The target is a STAS/SEC14 domain-containing protein from Pseudomonadaceae. Its binding site spans helices, strands and loops, with aromatic and aliphatic side chains interspersed with charged ones.

Target sequence: MLTSIPFADDRVVGFRIEGKITTDVLDQAIVLIEVALQKHEKIRMYVEMPSFDGISVEAFYKDMKFGLSHWGRFEREAVVTDRHWMEKMASLADKLFSSIDVRVFPSDQTDAARDWVQAS

Starting 67-residue minibinder: MGPKLITPEALRRMLEIVVRQPEDQELFLRHARFMVRRLRRRAGRSEEVREYLEAFEEMERTLEALR

All structures and binding effects described here are computed predictions, not measurements. Mutations are always in the binder, and each variant is compared with the incumbent, the best design so far.

## Variant 1: Phe34→Leu and Tyr52→Phe

Built from the starting design, this variant is predicted to be a far weaker binder. Originally, binder Phe34 in helix 2 rests on target Trp71, and binder Tyr52 in helix 3 on target Phe97. The mutations remove an aromatic ring and a hydroxyl, but the variant cannot be placed reliably, so contacts cannot show which matters. The starting design stays.

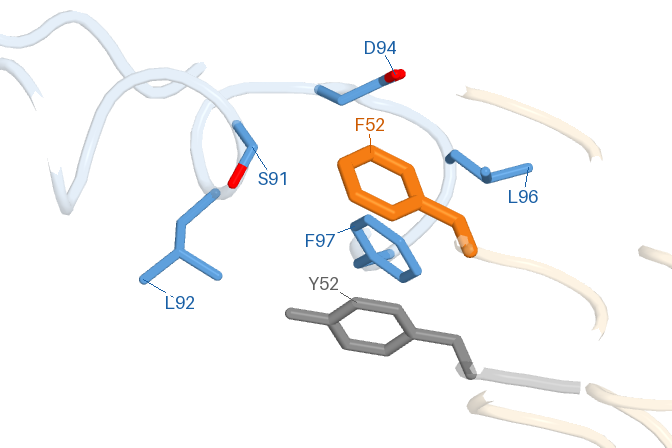
Tyr52→Phe overlaid on the earlier pose, with the old side chain gray, the new one orange, and target residues including Leu96 and Phe97 blue. Dashes in these pictures mark polar contacts in a single prediction; some don't hold up in repeat predictions, and the text doesn't count them.

## Variant 2: Ala10→Leu

Against the incumbent, Ala10→Leu gives much stronger predicted binding. In helix 1, alanine reaches only target Phe60, while leucine also reaches Val57. The larger side chain probably covers this hydrophobic patch more fully. Binder Leu11 gains target Phe60, and binder Ile6 takes over target Phe97 from binder Met35 and Tyr52. This becomes the incumbent.

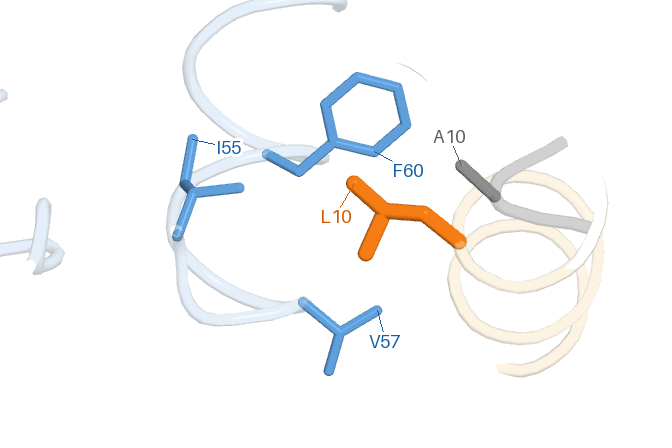
Ala10→Leu beside target Ile55, Val57 and Phe60.

## Variant 3: Arg13→Met and Leu27→Phe

The computed change in binding for this pair is a large decrease. In the incumbent, Arg13 lies against target Val57 and binder Leu27 against target Leu68. Lost charge or added bulk could be responsible, but the variant has no dependable pose to inspect. Neither mutation is kept.

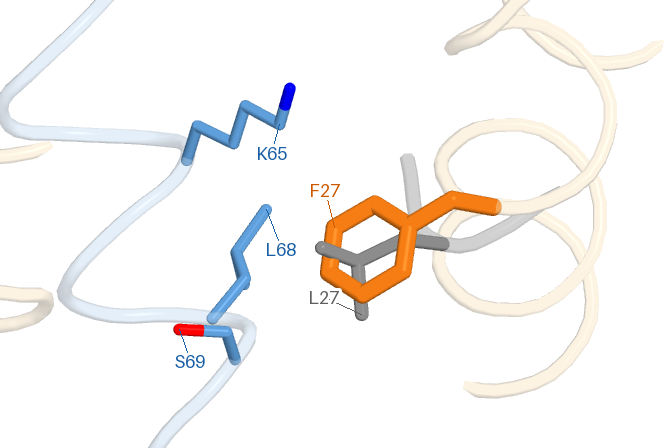
Leu27→Phe beside target Lys65, Leu68 and Ser69.

## Variant 4: Phe34→Asp

For predicted binding, Phe34→Asp is of little consequence. The phenylalanine touches target Trp71 and Ser98, whereas aspartate makes no lasting contact. This ring appears dispensable, so its loss alone is an unlikely explanation for variant 1. The incumbent is unchanged.

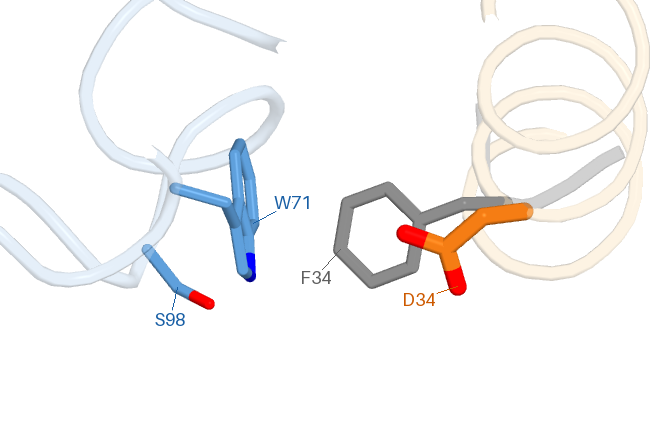
Phe34→Asp with target Trp71 and Ser98.

## Variant 5: Leu11→Arg, Gln21→Ile and Phe34→His

Adding these mutations to the incumbent yields a far weaker binder in the prediction. Binder position 11 loses target Phe60, and position 34 loses target Trp71 and Ser98, although the new loop isoleucine sits more firmly on target Tyr61. Since the binder tolerates losing Phe34, placing charged arginine by a hydrophobic patch is a plausible cause, though not an isolated one. All three are dropped.

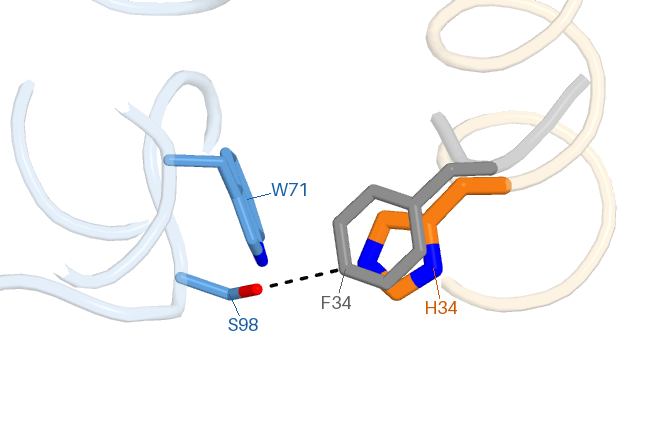
Phe34→His with target Trp71 and Ser98.

## Variant 6: Lys4→Arg and Arg38→Glu

Compared with the incumbent, this pair is modelled as binding about equally well. Binder position 4, in the N-terminal loop, keeps its charge and moves from target Phe97 to Asp94 and Val102. Reversing the charge at binder position 38 loses target Ser98. Gains elsewhere, including binder His31 on target Trp71, may compensate. The incumbent stands.

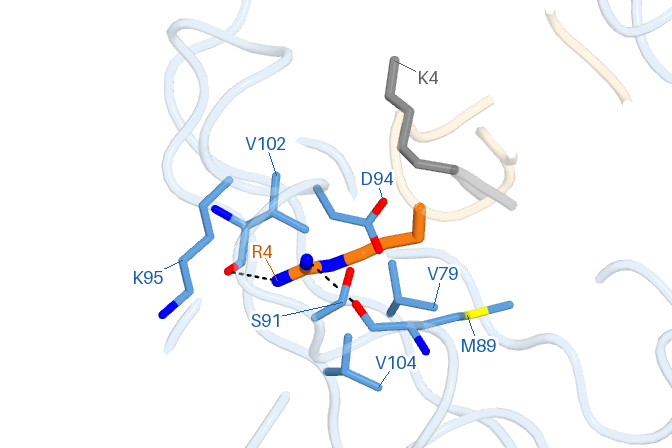
Lys4→Arg among target residues including Val79, Asp94 and Val102.

## Variant 7: Arg38→Lys

Computed binding shows essentially no change with Arg38→Lys. Lysine keeps the contact with target Ser98 and adds a hydrogen bond to the backbone of target Asp94. Such a bond competes with water and restrains a flexible side chain, which may explain the lack of benefit. It is not carried forward.

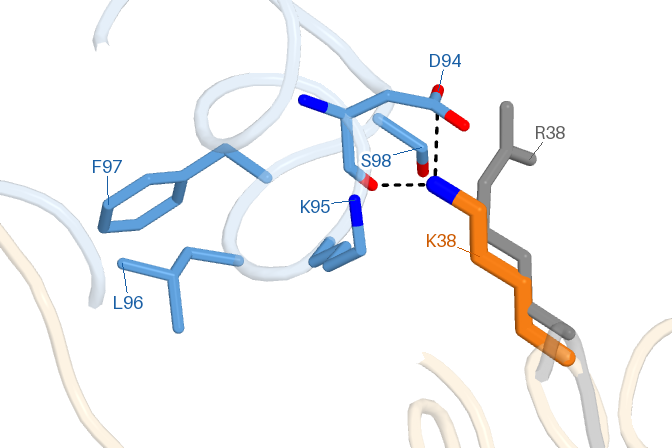
Arg38→Lys near target Asp94, Lys95 and Ser98.

## Variant 8: Lys4→Leu, Leu5→Phe and Met14→Leu

For binding to the target, these mutations are predicted to be roughly neutral together. Binder Leu4 trades target Phe97 for Val79, Met89, Ala90 and Val102. Binder Phe5 keeps target Phe52 and Trp85 and adds Ile21, Met49, Ile55 and Phe60. Meanwhile, binder Leu14 loses the methionine's contact with target Met64. Gains and losses may cancel, and the incumbent remains.

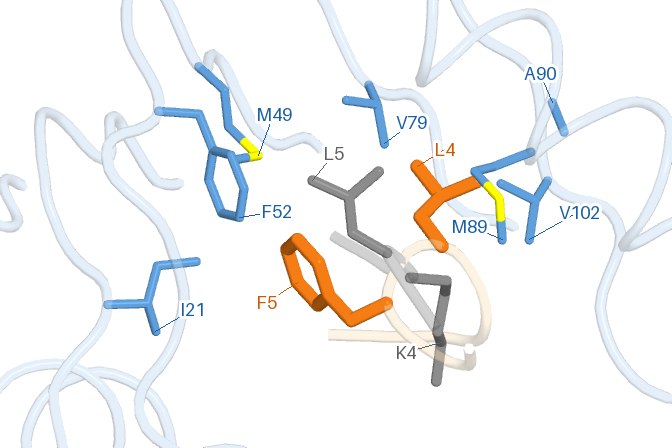
Leu5→Phe and Lys4→Leu with target residues including Ile21, Phe52, Val79 and Met89.

## Variant 9: Leu10→Phe, Phe28→Asp and Leu39→Ser

Made from the incumbent, this variant is expected to bind far more weakly. Beforehand, binder Leu10 covers target Val57 and Phe60, binder Phe28 meets target Tyr61, Met64, Lys65 and Leu68, and binder Leu39 touches target Leu96. No trustworthy pose emerges afterward. Aspartate and serine are costly to bury and probably suit these surfaces poorly, but the three effects cannot be separated. None is retained.

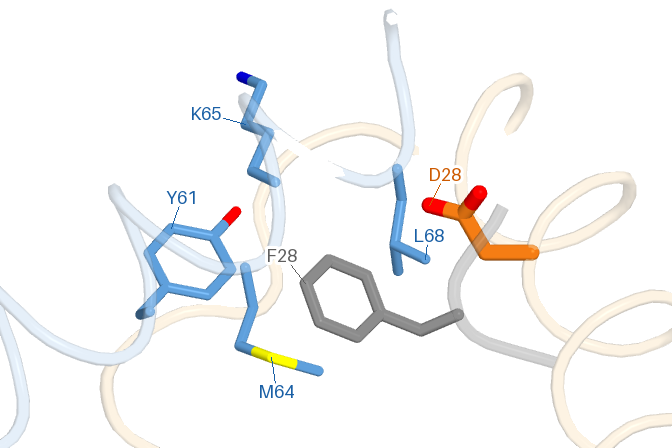
Phe28→Asp overlaid on the earlier pose, with target Tyr61, Met64, Lys65 and Leu68.

## Variant 10: Leu5→Phe and Glu48→Pro

Relative to the incumbent, this pair gives stronger predicted binding. Binder Leu5 touches target Phe52 and Trp85, while phenylalanine settles among target Ile21, Met49, Phe52, Ile55 and Phe60. In helix 3, proline gives up the glutamate's contact with target Leu92. Filling a hydrophobic pocket is a plausible source of the gain, but the same ring brings no net benefit in variant 8, and proline may contribute. Both mutations enter the incumbent.

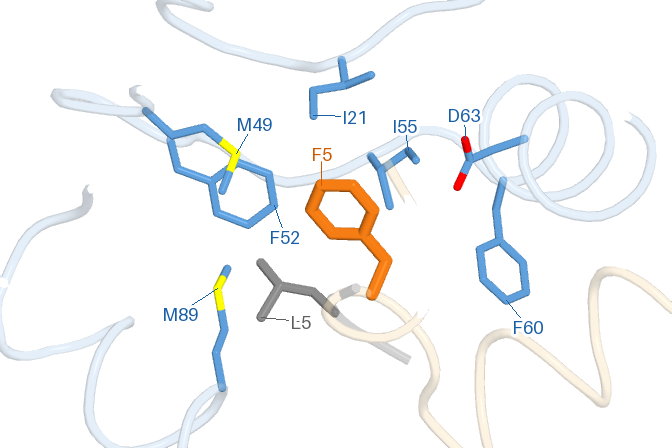
Leu5→Phe among target residues including Ile21, Met49, Phe52, Ile55 and Phe60.

## Variant 11: Lys4→Gln, Arg13→Val and Asp24→Glu

The modelled change in binding here is a steep drop. In the incumbent, Lys4 forms a salt bridge with target Glu77, and binder Arg13 touches target Val57. Binder Asp24 pairs with target Lys65 and hydrogen-bonds to target Tyr61. Glutamine removes a charge and the longer glutamate could misalign those bonds, but this is conjecture without a reliable pose. The variant is set aside.

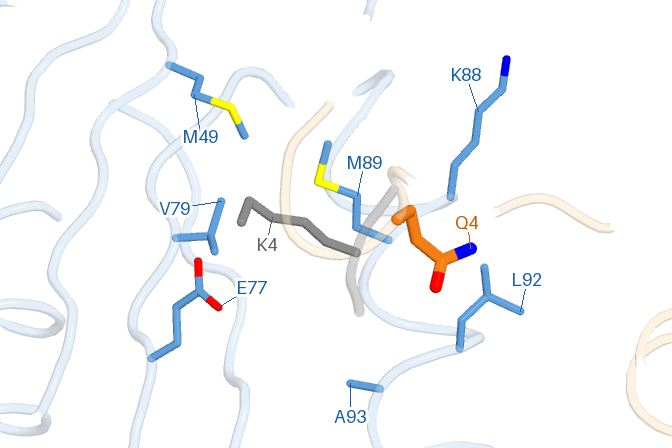
Lys4→Gln overlaid on the earlier pose, near target Met49, Glu77, Val79 and Met89.

## Variant 12: Met1→Tyr and Phe5→Met

For predicted binding, this pair is very harmful. Binder Met1 lies against target Leu26, Ala29 and Met45, whereas tyrosine finds no stable partner. Methionine at binder position 5 reaches only target Phe52 and Met89, and binder Lys4 loses its salt bridge. The N-terminal loop appears to loosen as a whole. The incumbent holds.

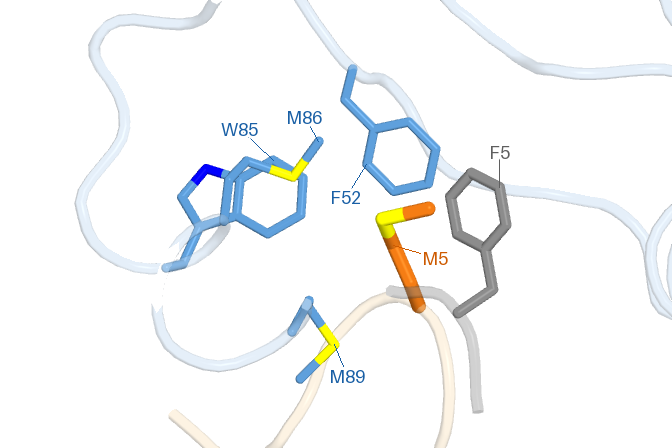
Phe5→Met with the old binder overlaid on the new pose, beside target Phe52, Trp85, Met86 and Met89.

## Variant 13: Phe5→Ala, Leu10→Phe and Leu11→Ile

This variant of the incumbent is computed to be much the weaker binder. Binder Ala5 only grazes target Ile55, and binder Ile11 loses target Phe60. Binder Phe10 spreads across target Ile55, Ser56, Val57 and Phe60, yet the backbone bond from binder Gly2 to target Asp63 disappears. Wider coverage by helix 1 seemingly cannot make up for the vacated pocket and other losses. Nothing is carried forward.

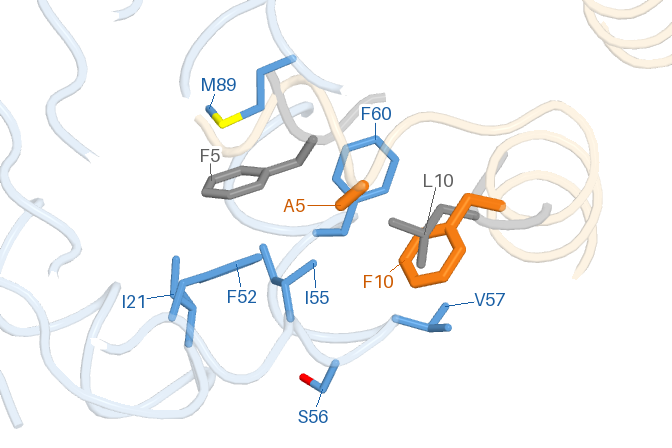
Phe5→Ala and Leu10→Phe with target residues including Phe52, Ile55, Val57 and Phe60.

## Variant 14: Arg13→Phe and Asp24→Leu

Set against the incumbent, this pair has far weaker predicted binding. Leucine cannot reproduce the aspartate's polar bonds to target Tyr61 and Lys65, and phenylalanine replaces a flexible, charged neighbour of target Val57. The resulting pose is too uncertain to assign a cause. Both mutations are discarded.

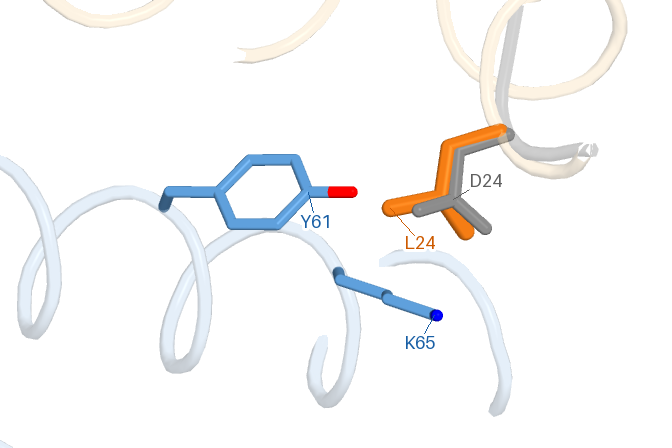
Asp24→Leu overlaid on the earlier pose, with target Tyr61 and Lys65.

## Variant 15: Gly2→Tyr, Ile6→Gln and Tyr52→Ile

The predicted change in binding for this trio is an increase. Binder Tyr2 preserves the backbone hydrogen bond to target Asp63 and adds packing against target Phe60 and Met64. Binder Gln6 keeps target Phe60 but releases Met64 and Phe97, while binder position 52 gives up target Leu92 and Leu96. Binder Met1 gains target Phe74 and a backbone bond to target Glu77. A better seated N-terminus may outweigh the losses, though no single mutation can be credited. All three join the incumbent.

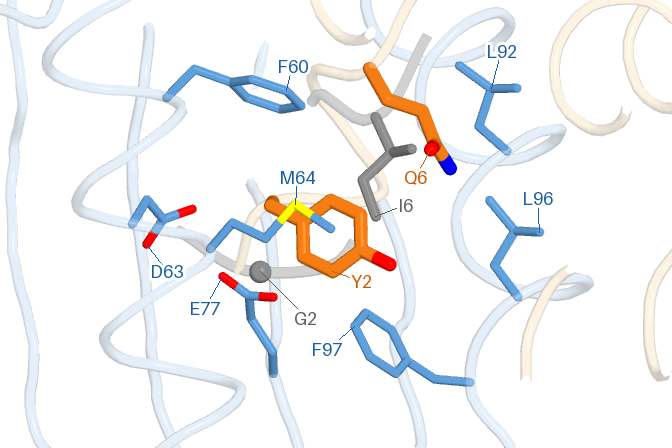
Ile6→Gln and Gly2→Tyr with target residues including Phe60, Asp63, Met64 and Phe97.

## Variant 16: Gln6→Met and Phe34→Asn

For modelled binding, these mutations are strongly detrimental. Binder Met6 leaves target Phe60 and only brushes Leu96, binder Asn34 loses target Trp71, and the binder shifts on the target. The earlier tolerance of aspartate at position 34 casts suspicion on the methionine, although that comparison involves a different incumbent. Neither is adopted.

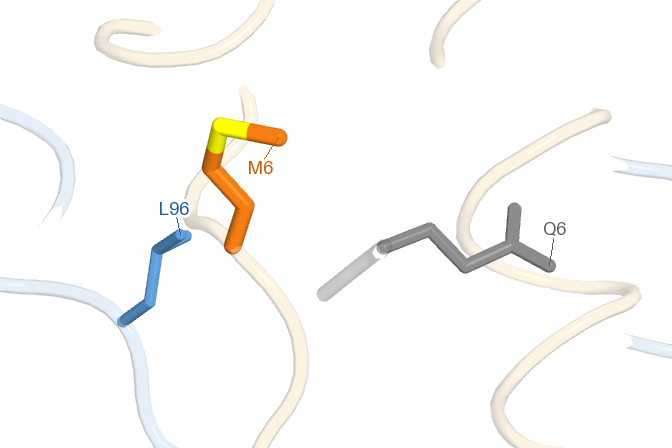
Gln6→Met with the old binder overlaid on the new pose, near target Leu96.

## Variant 17: Phe28→Tyr

Built from the incumbent, the Phe28→Tyr variant is predicted to bind about as strongly. The ring still meets target Tyr61, Met64 and Lys65, and gains hydrogen bonds to the backbone of target Tyr61 and Lys65. These may merely repay the cost of taking the hydroxyl out of water. Phenylalanine stays.

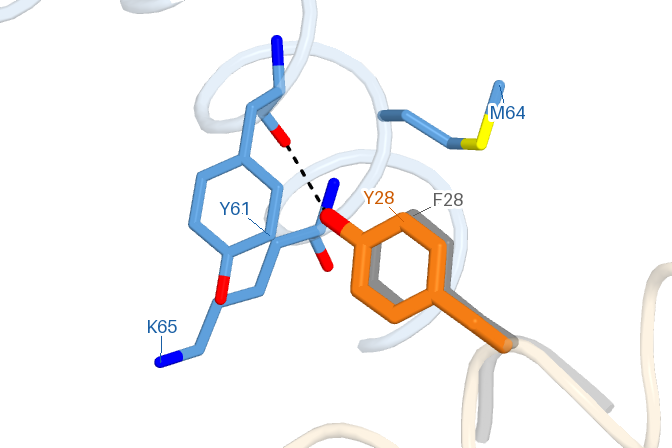
Phe28→Tyr with target Tyr61, Met64 and Lys65.

## The final design and the target's preferences

Variant 15 is the best design overall, with far stronger predicted binding than the start. It carries Gly2→Tyr, Leu5→Phe, Ile6→Gln, Ala10→Leu, Glu48→Pro and Tyr52→Ile.

Final sequence: MYPKFQTPELLRRMLEIVVRQPEDQELFLRHARFMVRRLRRRAGRSEPVREILEAFEEMERTLEALR

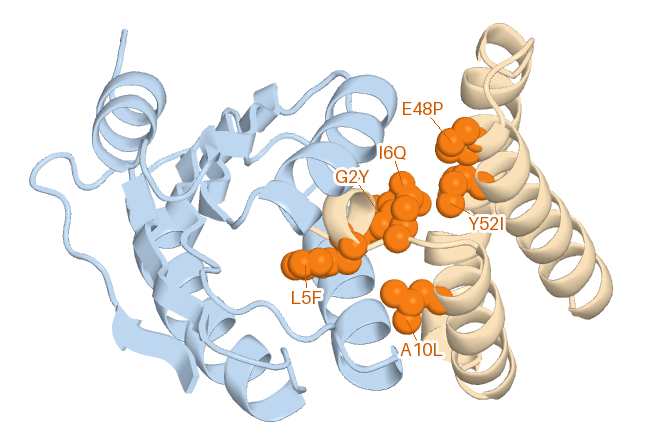
The final complex, with the target pale blue, the binder pale orange, and side chains that differ from the start as orange spheres.

The predictions favor hydrophobic coverage of target Val57, Phe60, Tyr61 and Met64. Leucine at binder position 10 is the only improvement isolated by a single mutation. Binder Leu11, Met14, Ile17 and Phe28 share this surface, with tyrosine an equivalent option at position 28.

They also favor a well seated N-terminal loop. Binder Phe5 fills the pocket around target Ile21, Met49 and Phe52, binder Tyr2 covers target Phe60 and Met64, and binder Met1 and Lys4 combine nonpolar packing with bonds to target Glu77. Binder Gln6, Arg13 and Asp24 are worth retaining, the last for its polar bonds to target Tyr61 and Lys65. All of this rests on combined mutations.

Binder positions 34 and 38 appear more forgiving, and extra hydrogen bonds from positions 28 and 38 bring no predicted gain. The predictions argue against combinations that shrink binder Phe5, put charged or polar side chains at binder positions 11, 28 or 39, or replace binder Arg13 and Asp24.